The target is the tail completion protein.

Target sequence: MKELHIFDYEKFMSQFVVGFQEDLGLTLRPSYGNATVPEYPYVTYDFIDTHIDIGSSVELQDQFDIVLMFIGHSNLLSESLEAGNKMMMWLKDREIQYQLSDKGIDVIQIYDQSVLNNPMAIDTERRVKFEARFRVINVPEDETNPVIEEVVTNDNIRIKKG

Starting binder: MLNREEFDDYVYEYQMRELLQAYPNLSPELAREYVEAVVRLSRHYYDYQQTGELDLDEMRRLAEYLDRILRDIENQ

Predicted complex (target, then binder):
Amino acid sequence: MKELHIFDYEKFMSQFVVGFQEDLGLTLRPSYGNATVPEYPYVTYDFIDTHIDIGSSVELQDQFDIVLMFIGHSNLLSESLEAGNKMMMWLKDREIQYQLSDKGIDVIQIYDQSVLNNPMAIDTERRVKFEARFRVINVPEDETNPVIEEVVTNDNIRIKKG
Amino acid sequence: MLNREEFDDYVYEYQMRELLQAYPNLSPELAREYVEAVVRLSRHYYDYQQTGELDLDEMRRLAEYLDRILRDIENQ
Repeated sequence: MKELHIFDYEKFMSQFVVGFQEDLGLTLRPSYGNATVPEYPYVTYDFIDTHIDIGSSVELQDQFDIVLMFIGHSNLLSESLEAGNKMMMWLKDREIQYQLSDKGIDVIQIYDQSVLNNPMAIDTERRVKFEARFRVINVPEDETNPVIEEVVTNDNIRIKKG
Repeated sequence: MLNREEFDDYVYEYQMRELLQAYPNLSPELAREYVEAVVRLSRHYYDYQQTGELDLDEMRRLAEYLDRILRDIENQ
């Protein structure tokens, strides 16, 4: 009987939540369904795509891409812009990228979706948002347990791709 | 890919159109001030793609200026 290895999206997100708090002083929260409404300024994330196939290879590590959207929120553009720019620069920082890569997370692209793709004058809330694409490796933990010899199928991951 | 002038024109036209839809009676002076500042701020992100650098101090100054303009628009 072979065990399936399922990518841990919570562990993946924890790298950004912890890093933003420790390095930027920003509390990163999911944008979805929370009873607590943070005071301005605050930052949130959304999964834009949880699993983008990058092709198959004979020498498989189960690599795939994830796209996140990061959003700064404030009633002042200056505050939301600063939060957005801090998050972008953190993801561009070489030391941070090395630390993430050591944990199996590669920053592939930061899309420059500036605040200015959205009309600012219409909303009372000022949002600065951008997307970033990451490549991750779904590698089983190497313990004394039996090794999985079979490539993990998309069945356990597909719930987000439909 | 848009060159710098084409990018500036695109941002100007888009932002002016959206602004005037939201505030049809907005004074032309405030509309121009708002949209020109937005174009200048957007250019920093355009240049970032070319240079890898963000002028954070200038961007903060523009954002603070935009905050003041937005208050004036809301109080008109």

Every structure and outcome below comes from computed predictions of the interface, not from measurement.

The first mutant was V38M+S42Y+Y48F, and its predicted affinity rose above that of the starting binder. In the binder's second helix, S42 had only grazed target L116, whereas Y42 lay against target V115 and hydrogen-bonded to its backbone. F48 kept the tyrosine's contacts with target M88 and K92 and added I110. On the other hand, M38 gave up the valine's contact with target M120, and binder Y23 let go of target A121. The new aromatic contacts plausibly outweighed these losses, though this mutant alone could not apportion the credit. All three edits were carried forward.

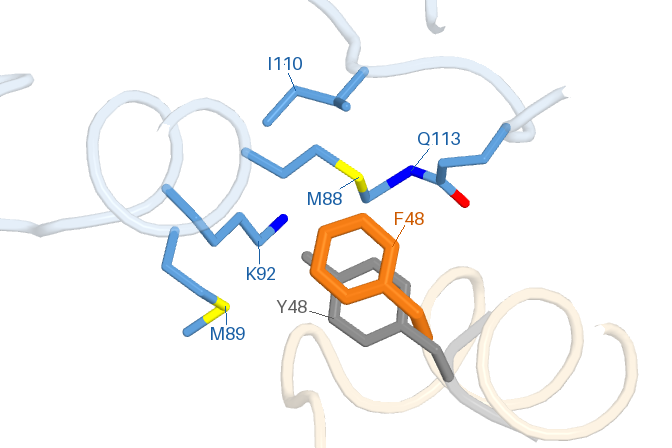
Binder edit Y48F beside target M88, M89, K92, I110 and Q113, with the old side chain in gray, the new one in orange and target residues in blue. Only one of the repeated predictions is pictured each time, with dashes for its possible hydrogen bonds; only those that persist from model to model count as bonds in the text.

With L66Q, predicted affinity fell far below that of the best design so far. L66, in the binder's third helix, had rested against target L77, and the glutamine version could not be placed reliably on the target. A polar amide was probably a poor substitute in a leucine-to-leucine contact.

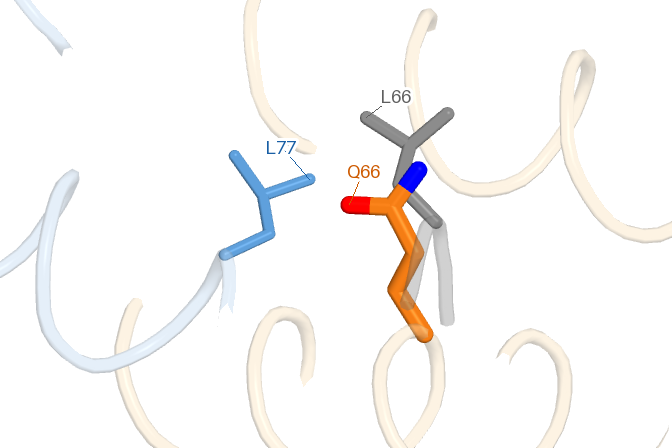
Binder edit L66Q beside target L77.

L41F made the binder much less likely to bind, by the model. The leucine had reached from the second helix to target L81, and with phenylalanine no dependable complex emerged. Both side chains are hydrophobic, so the likely problem was shape: a broad, rigid ring may not fit where a branched leucine did.

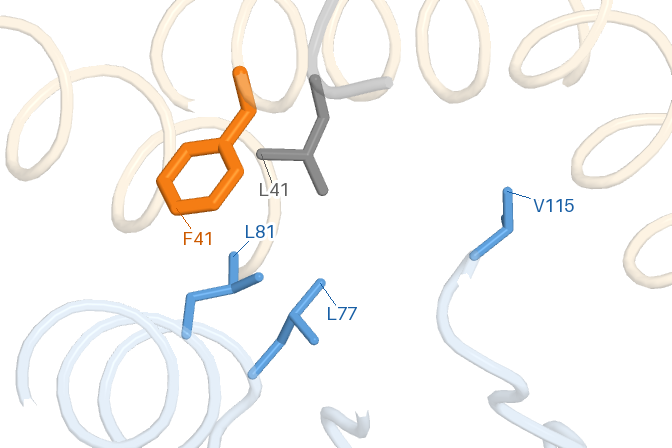
Binder edit L41F with target L77, L81 and V115.

Next came Y34D+L41K+A63M, for which predicted affinity fell sharply. Binder Y34 had no stable target contact in the best design so far, but L41 touched target L81, and A63 sat against target L77, S78 and L81. The mutant had no trustworthy binding mode. Burying a lysine or crowding the alanine's small space could each explain that, and the aspartate could not be cleared either.

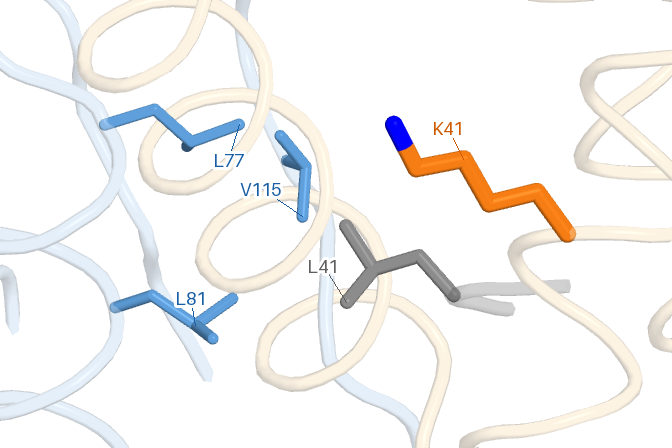
Binder edit L41K, overlaid on the earlier design's pose, with target L77, L81 and V115.

Y34W on its own lowered predicted affinity. Where the second-helix tyrosine had lacked a lasting partner, tryptophan reached target L77 and P119. The binder also shifted: its Y23 gained contact with target M120, but its Y45 and M59 came off target L81, and its A63 off target L77. The larger ring seemed to win contacts at the expense of existing hydrophobic packing, and Y34 stayed.

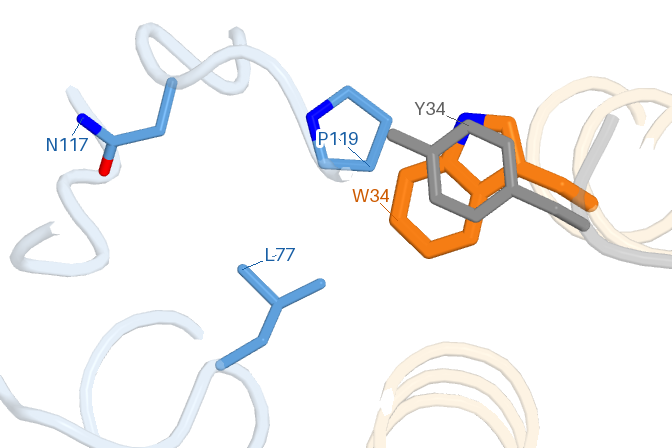
Binder edit Y34W among target L77, N117 and P119.

The D67A mutant was far less likely to bind, by the model. From the binder's third helix, D67 had touched target L76 and L77 while hydrogen-bonding to the backbone of L77 and S78 and to the S78 side chain. Those residues begin a target helix, where exposed backbone NH groups suit a carboxylate. Alanine's side chain cannot make such bonds, which probably explains why no convincing complex was found.

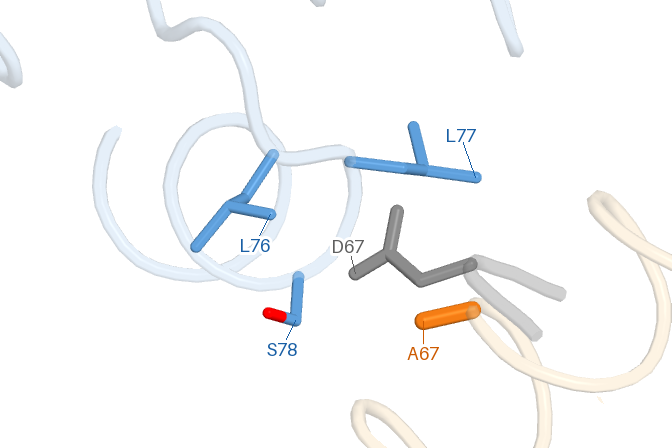
Binder edit D67A next to target L76, L77 and S78.

A22I+F48Y+L56K brought a large fall in predicted affinity. Beforehand, binder A22 had no consistent partner, F48 lay against target M88, K92 and I110, and L56 against target N85. The mutant's placement was too uncertain to read new contacts. The restored hydroxyl at 48 or the new charge at 56 may have disturbed the packing, but the three edits could not be separated here.

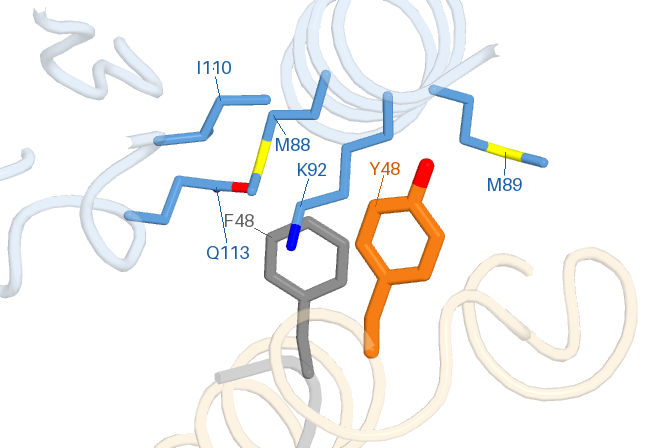
Binder edit F48Y with target M88, M89, K92, I110 and Q113.

When D67V was tried, predicted affinity fell steeply, and the binder found no reliable seat. Valine offers more nonpolar surface than alanine to target L76 and L77, yet it is equally unable to replace the aspartate's hydrogen bonds to target L77 and S78. Together, the two substitutions suggested that this site depends on polar bonding.

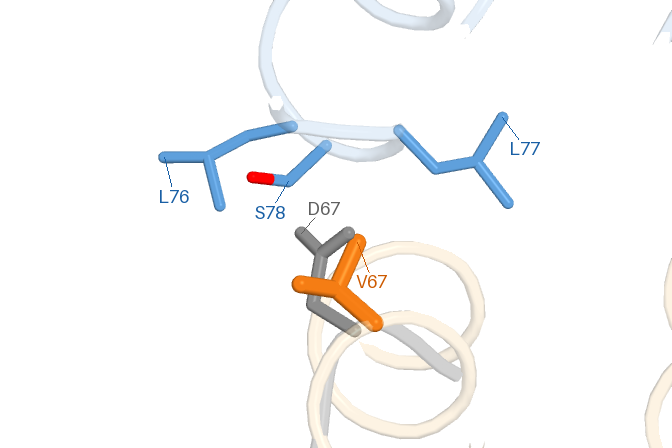
Binder edit D67V, superimposed on the earlier design's pose, near target L76, L77 and S78.

By the model, M59D left the binder much less likely to bind. This third-helix methionine had covered target L81 and N85, and the aspartate version gave no credible docking. A short, charged side chain would be expected to lose that packing and to pay for shedding water beside a leucine.

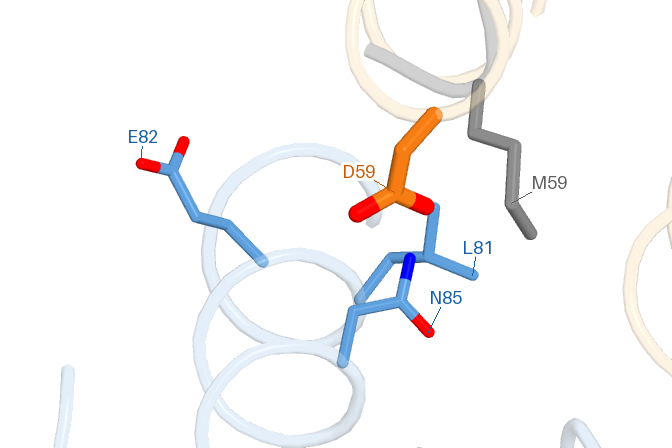
Binder edit M59D, laid over the earlier design's pose, with target L81, E82 and N85.

For Y34K+Q49I+E64Y, predicted affinity fell a long way. Binder Q49 had hydrogen-bonded to target D112 and the backbone of target I110, while binder E64 only brushed target S78 and binder Y34 had no firm contact. Isoleucine cannot make the glutamine's bonds, so it was a reasonable suspect, but with three edits and no reliable structure the cause stayed open.

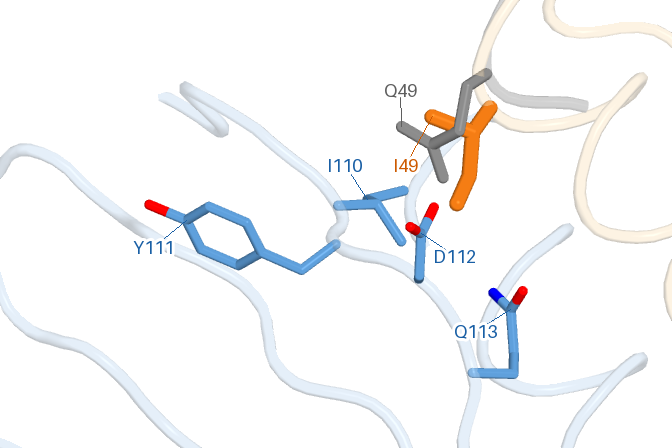
Binder edit Q49I, overlaid on the earlier design's pose, beside target I110, Y111, D112 and Q113.

A22P+Y23E+E74Q left predicted affinity about where it was. Around the end of the binder's first helix, two previously unengaged positions approached the target, with P22 skimming target N118 and E23 leaning on target M120. Binder L19 and L26 also picked up contacts on that loop. Meanwhile, Q74 lost the glutamate's salt bridge to target R126. Either gains and losses cancelled or none mattered much, and the edits were not kept.

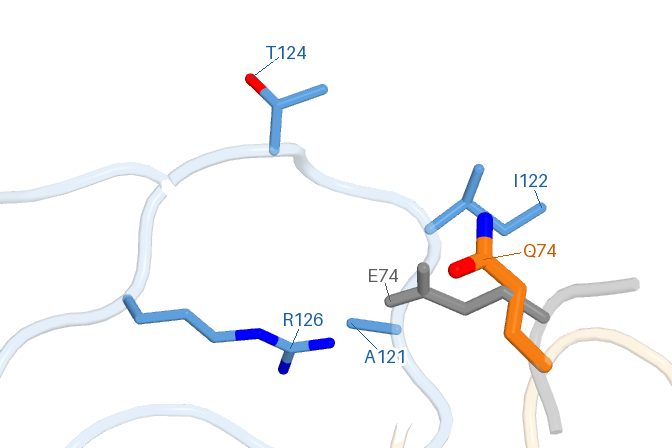
Binder edit E74Q near target A121, I122, T124 and R126.

The L54M mutant was less likely to bind, by the model. In the loop between the binder's second and third helices, methionine touched target N85 and M89 just as leucine had. Elsewhere, binder F48 lost target I110 and binder A63 lost target L77. The contacts at 54 did not explain the result, though those other losses hinted at a looser fit.

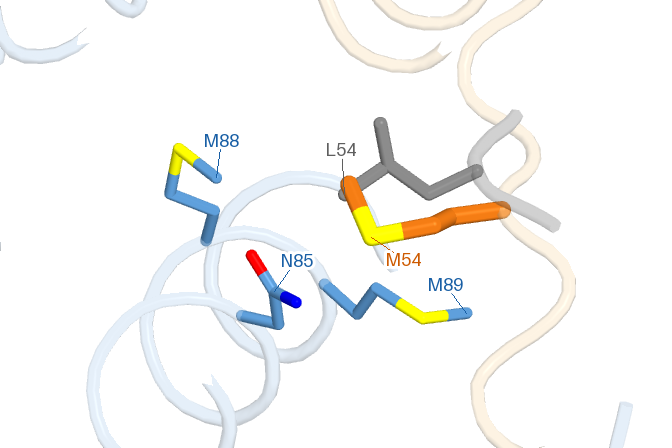
Binder edit L54M with target N85, M88 and M89.

With F48W+M59W+L66V, predicted affinity fell heavily. All three binder positions had been packing sites: F48 on target M88, K92 and I110, M59 on target L81 and N85, and L66 on target L77. No well-defined complex remained. Two side chains grew and one shrank, so keeping them hydrophobic was apparently not enough, whichever edit did the most harm.

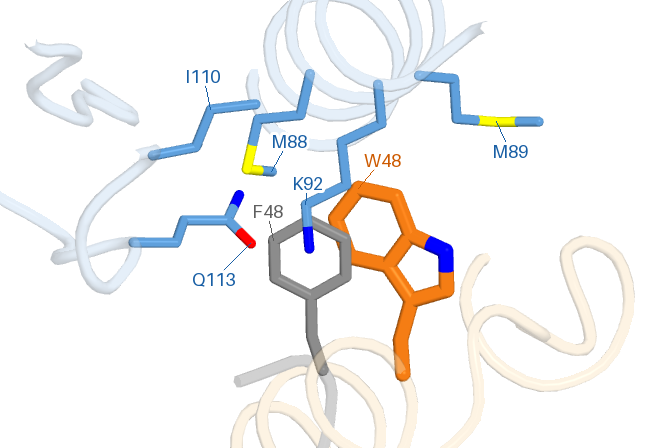
Binder edit F48W among target M88, M89, K92, I110 and Q113.

Y42R+Y45F+M59F was much less likely to bind, according to the model, which could not settle on a placement. Binder Y42 had engaged target V115, and binder M59 target L81 and N85. Binder Y45 had spanned target L81, N85, M88 and Q113, with a hydrogen bond to N85 that phenylalanine cannot supply. Losing that hydroxyl, trading the ring at 42 for a charge, or stiffening position 59 could all have contributed.

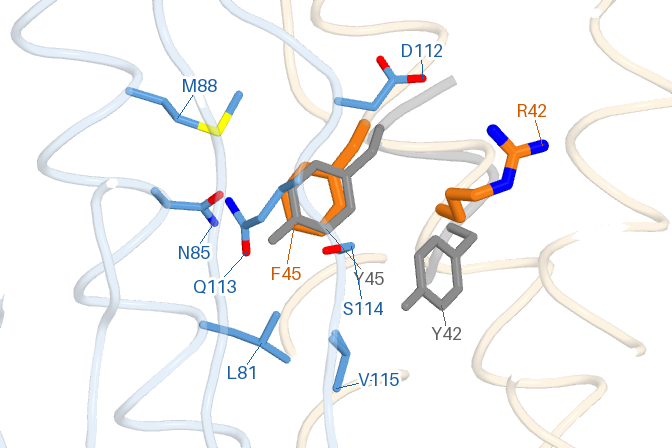
Binder edits Y45F and Y42R with target L81, N85, M88, Q113 and V115 among the residues drawn.

After Y45A+R60K+L70E, predicted affinity was far lower, and the binding geometry was unresolved. Alanine removed the binder tyrosine's broad packing and its hydrogen bond to target N85. Binder R60 had formed a salt bridge with target E82, which lysine might in principle preserve, and binder L70 had rested on target R126. The missing ring looked like the largest chemical loss, but it was not tested alone.

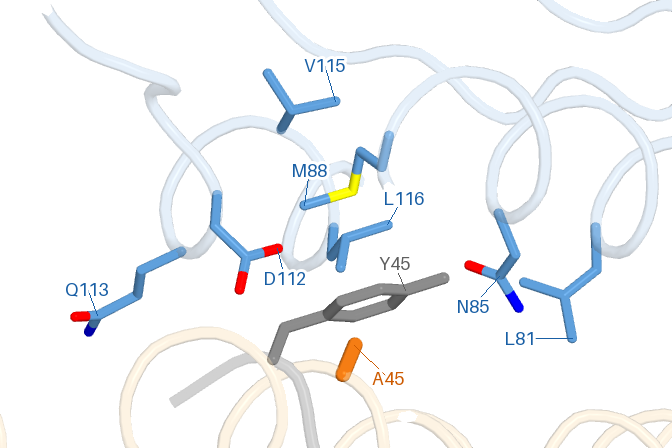
Binder edit Y45A with target L81, N85, M88, D112, Q113, V115 and L116.

With E74I, predicted affinity rose. Near the end of the binder's third helix, a salt bridge to target R126 gave way to nonpolar contact with target I122. Binder L19 also gained target P119, binder L41 gained target V115, and binder Y34 hydrogen-bonded to the backbone of target N117, although binder Q49 lost target D112. The earlier mutant containing E74Q had shed the same salt bridge with no net change, so the benefit probably came from the new hydrophobic contact and a closer fit to this target loop. E74I joined V38M+S42Y+Y48F in the best design so far.

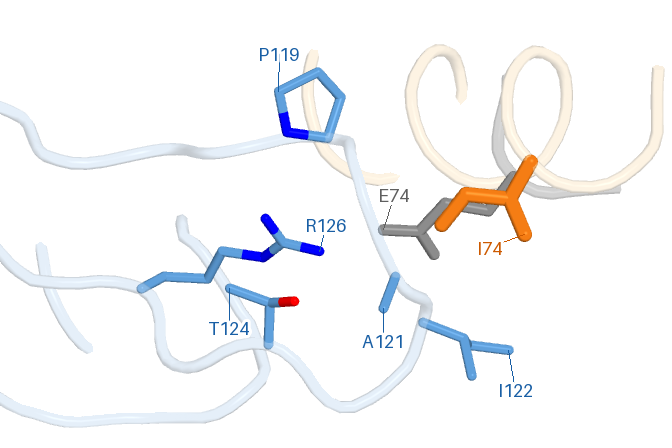
Binder edit E74I beside target P119, A121, I122, T124 and R126.

F48Y, now made alone, caused a large fall in predicted affinity. The tyrosine kept target K92 but lost I110, and the binder moved. Some new contacts appeared, such as binder F7 with target L116, while binder L19, A22 and Y23 lost their hold on target P119 and M120. The only chemical difference was a hydroxyl, which presumably fitted badly near target I110. This supported a real contribution from Y48F in the first mutant.

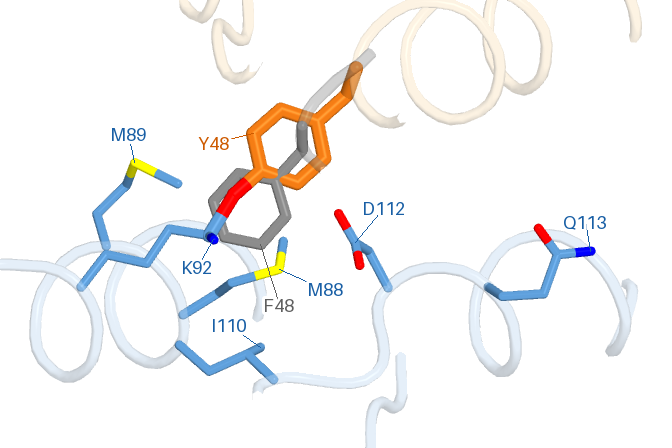
Binder edit F48Y beside target M88, M89, K92, I110, D112 and Q113.

M38R+Y42S+F48Y was far less likely to bind, by the model. Binder M38 had by now been resting on target V115, whereas R38 made only glancing contact with target L116, N118 and M120. S42 lost the tyrosine's packing on target S114 and V115 and its backbone hydrogen bond. Y48 touched target M88, K92 and D112 but not I110, and the repositioned binder lost contacts with target P119. Since F48Y alone had been so damaging, the cost of the other two edits remained unknown.

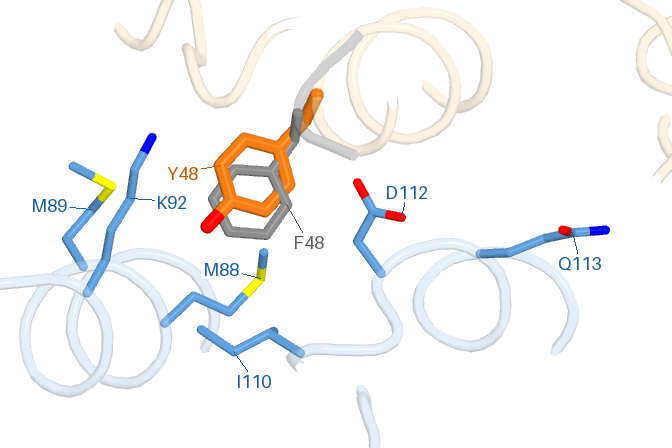
Binder edit F48Y shown with target M88, M89, K92, I110, D112 and Q113.

The best design overall was V38M+S42Y+Y48F+E74I. Its interface was modelled with confidence, and its predicted affinity was far above that of the starting binder.

Final binder: MLNREEFDDYVYEYQMRELLQAYPNLSPELAREYVEAMVRLYRHYYDFQQTGELDLDEMRRLAEYLDRILRDIINQ

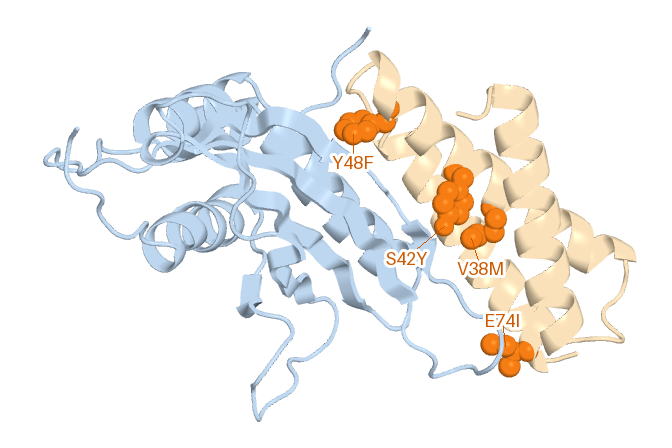
The whole final complex, with the target in pale blue, the binder in pale orange and the side chains that differ from the start as orange spheres.

For this target, the predictions favored closely fitted, mostly nonpolar side chains along the target helix that carries L77, L81, N85, M88 and M89. On the binder, that meant leucines at 41, 54 and 66 and methionine at 59, each supported by a single edit. Binder Y45, L56 and the small A63 packed along the same helix, though they were changed only in combination. The clearest polar requirement was binder D67, hydrogen-bonded to the start of that helix. The bonds from binder Y45 to target N85, binder Q49 to the target I110 backbone and binder R60 to target E82 also persisted, with less direct evidence of their worth.

Around this core, the predictions favored phenylalanine at binder 48 against target K92 and I110, and isoleucine at binder 74 against target I122. Binder Y42 and M38 covered target V115, although neither was tested alone. What the predictions argued against was a hydroxyl on the ring at binder 48, a polar or charged residue at 59 or 66, a nonpolar one at 67, and extra aromatic bulk at 34 or 41.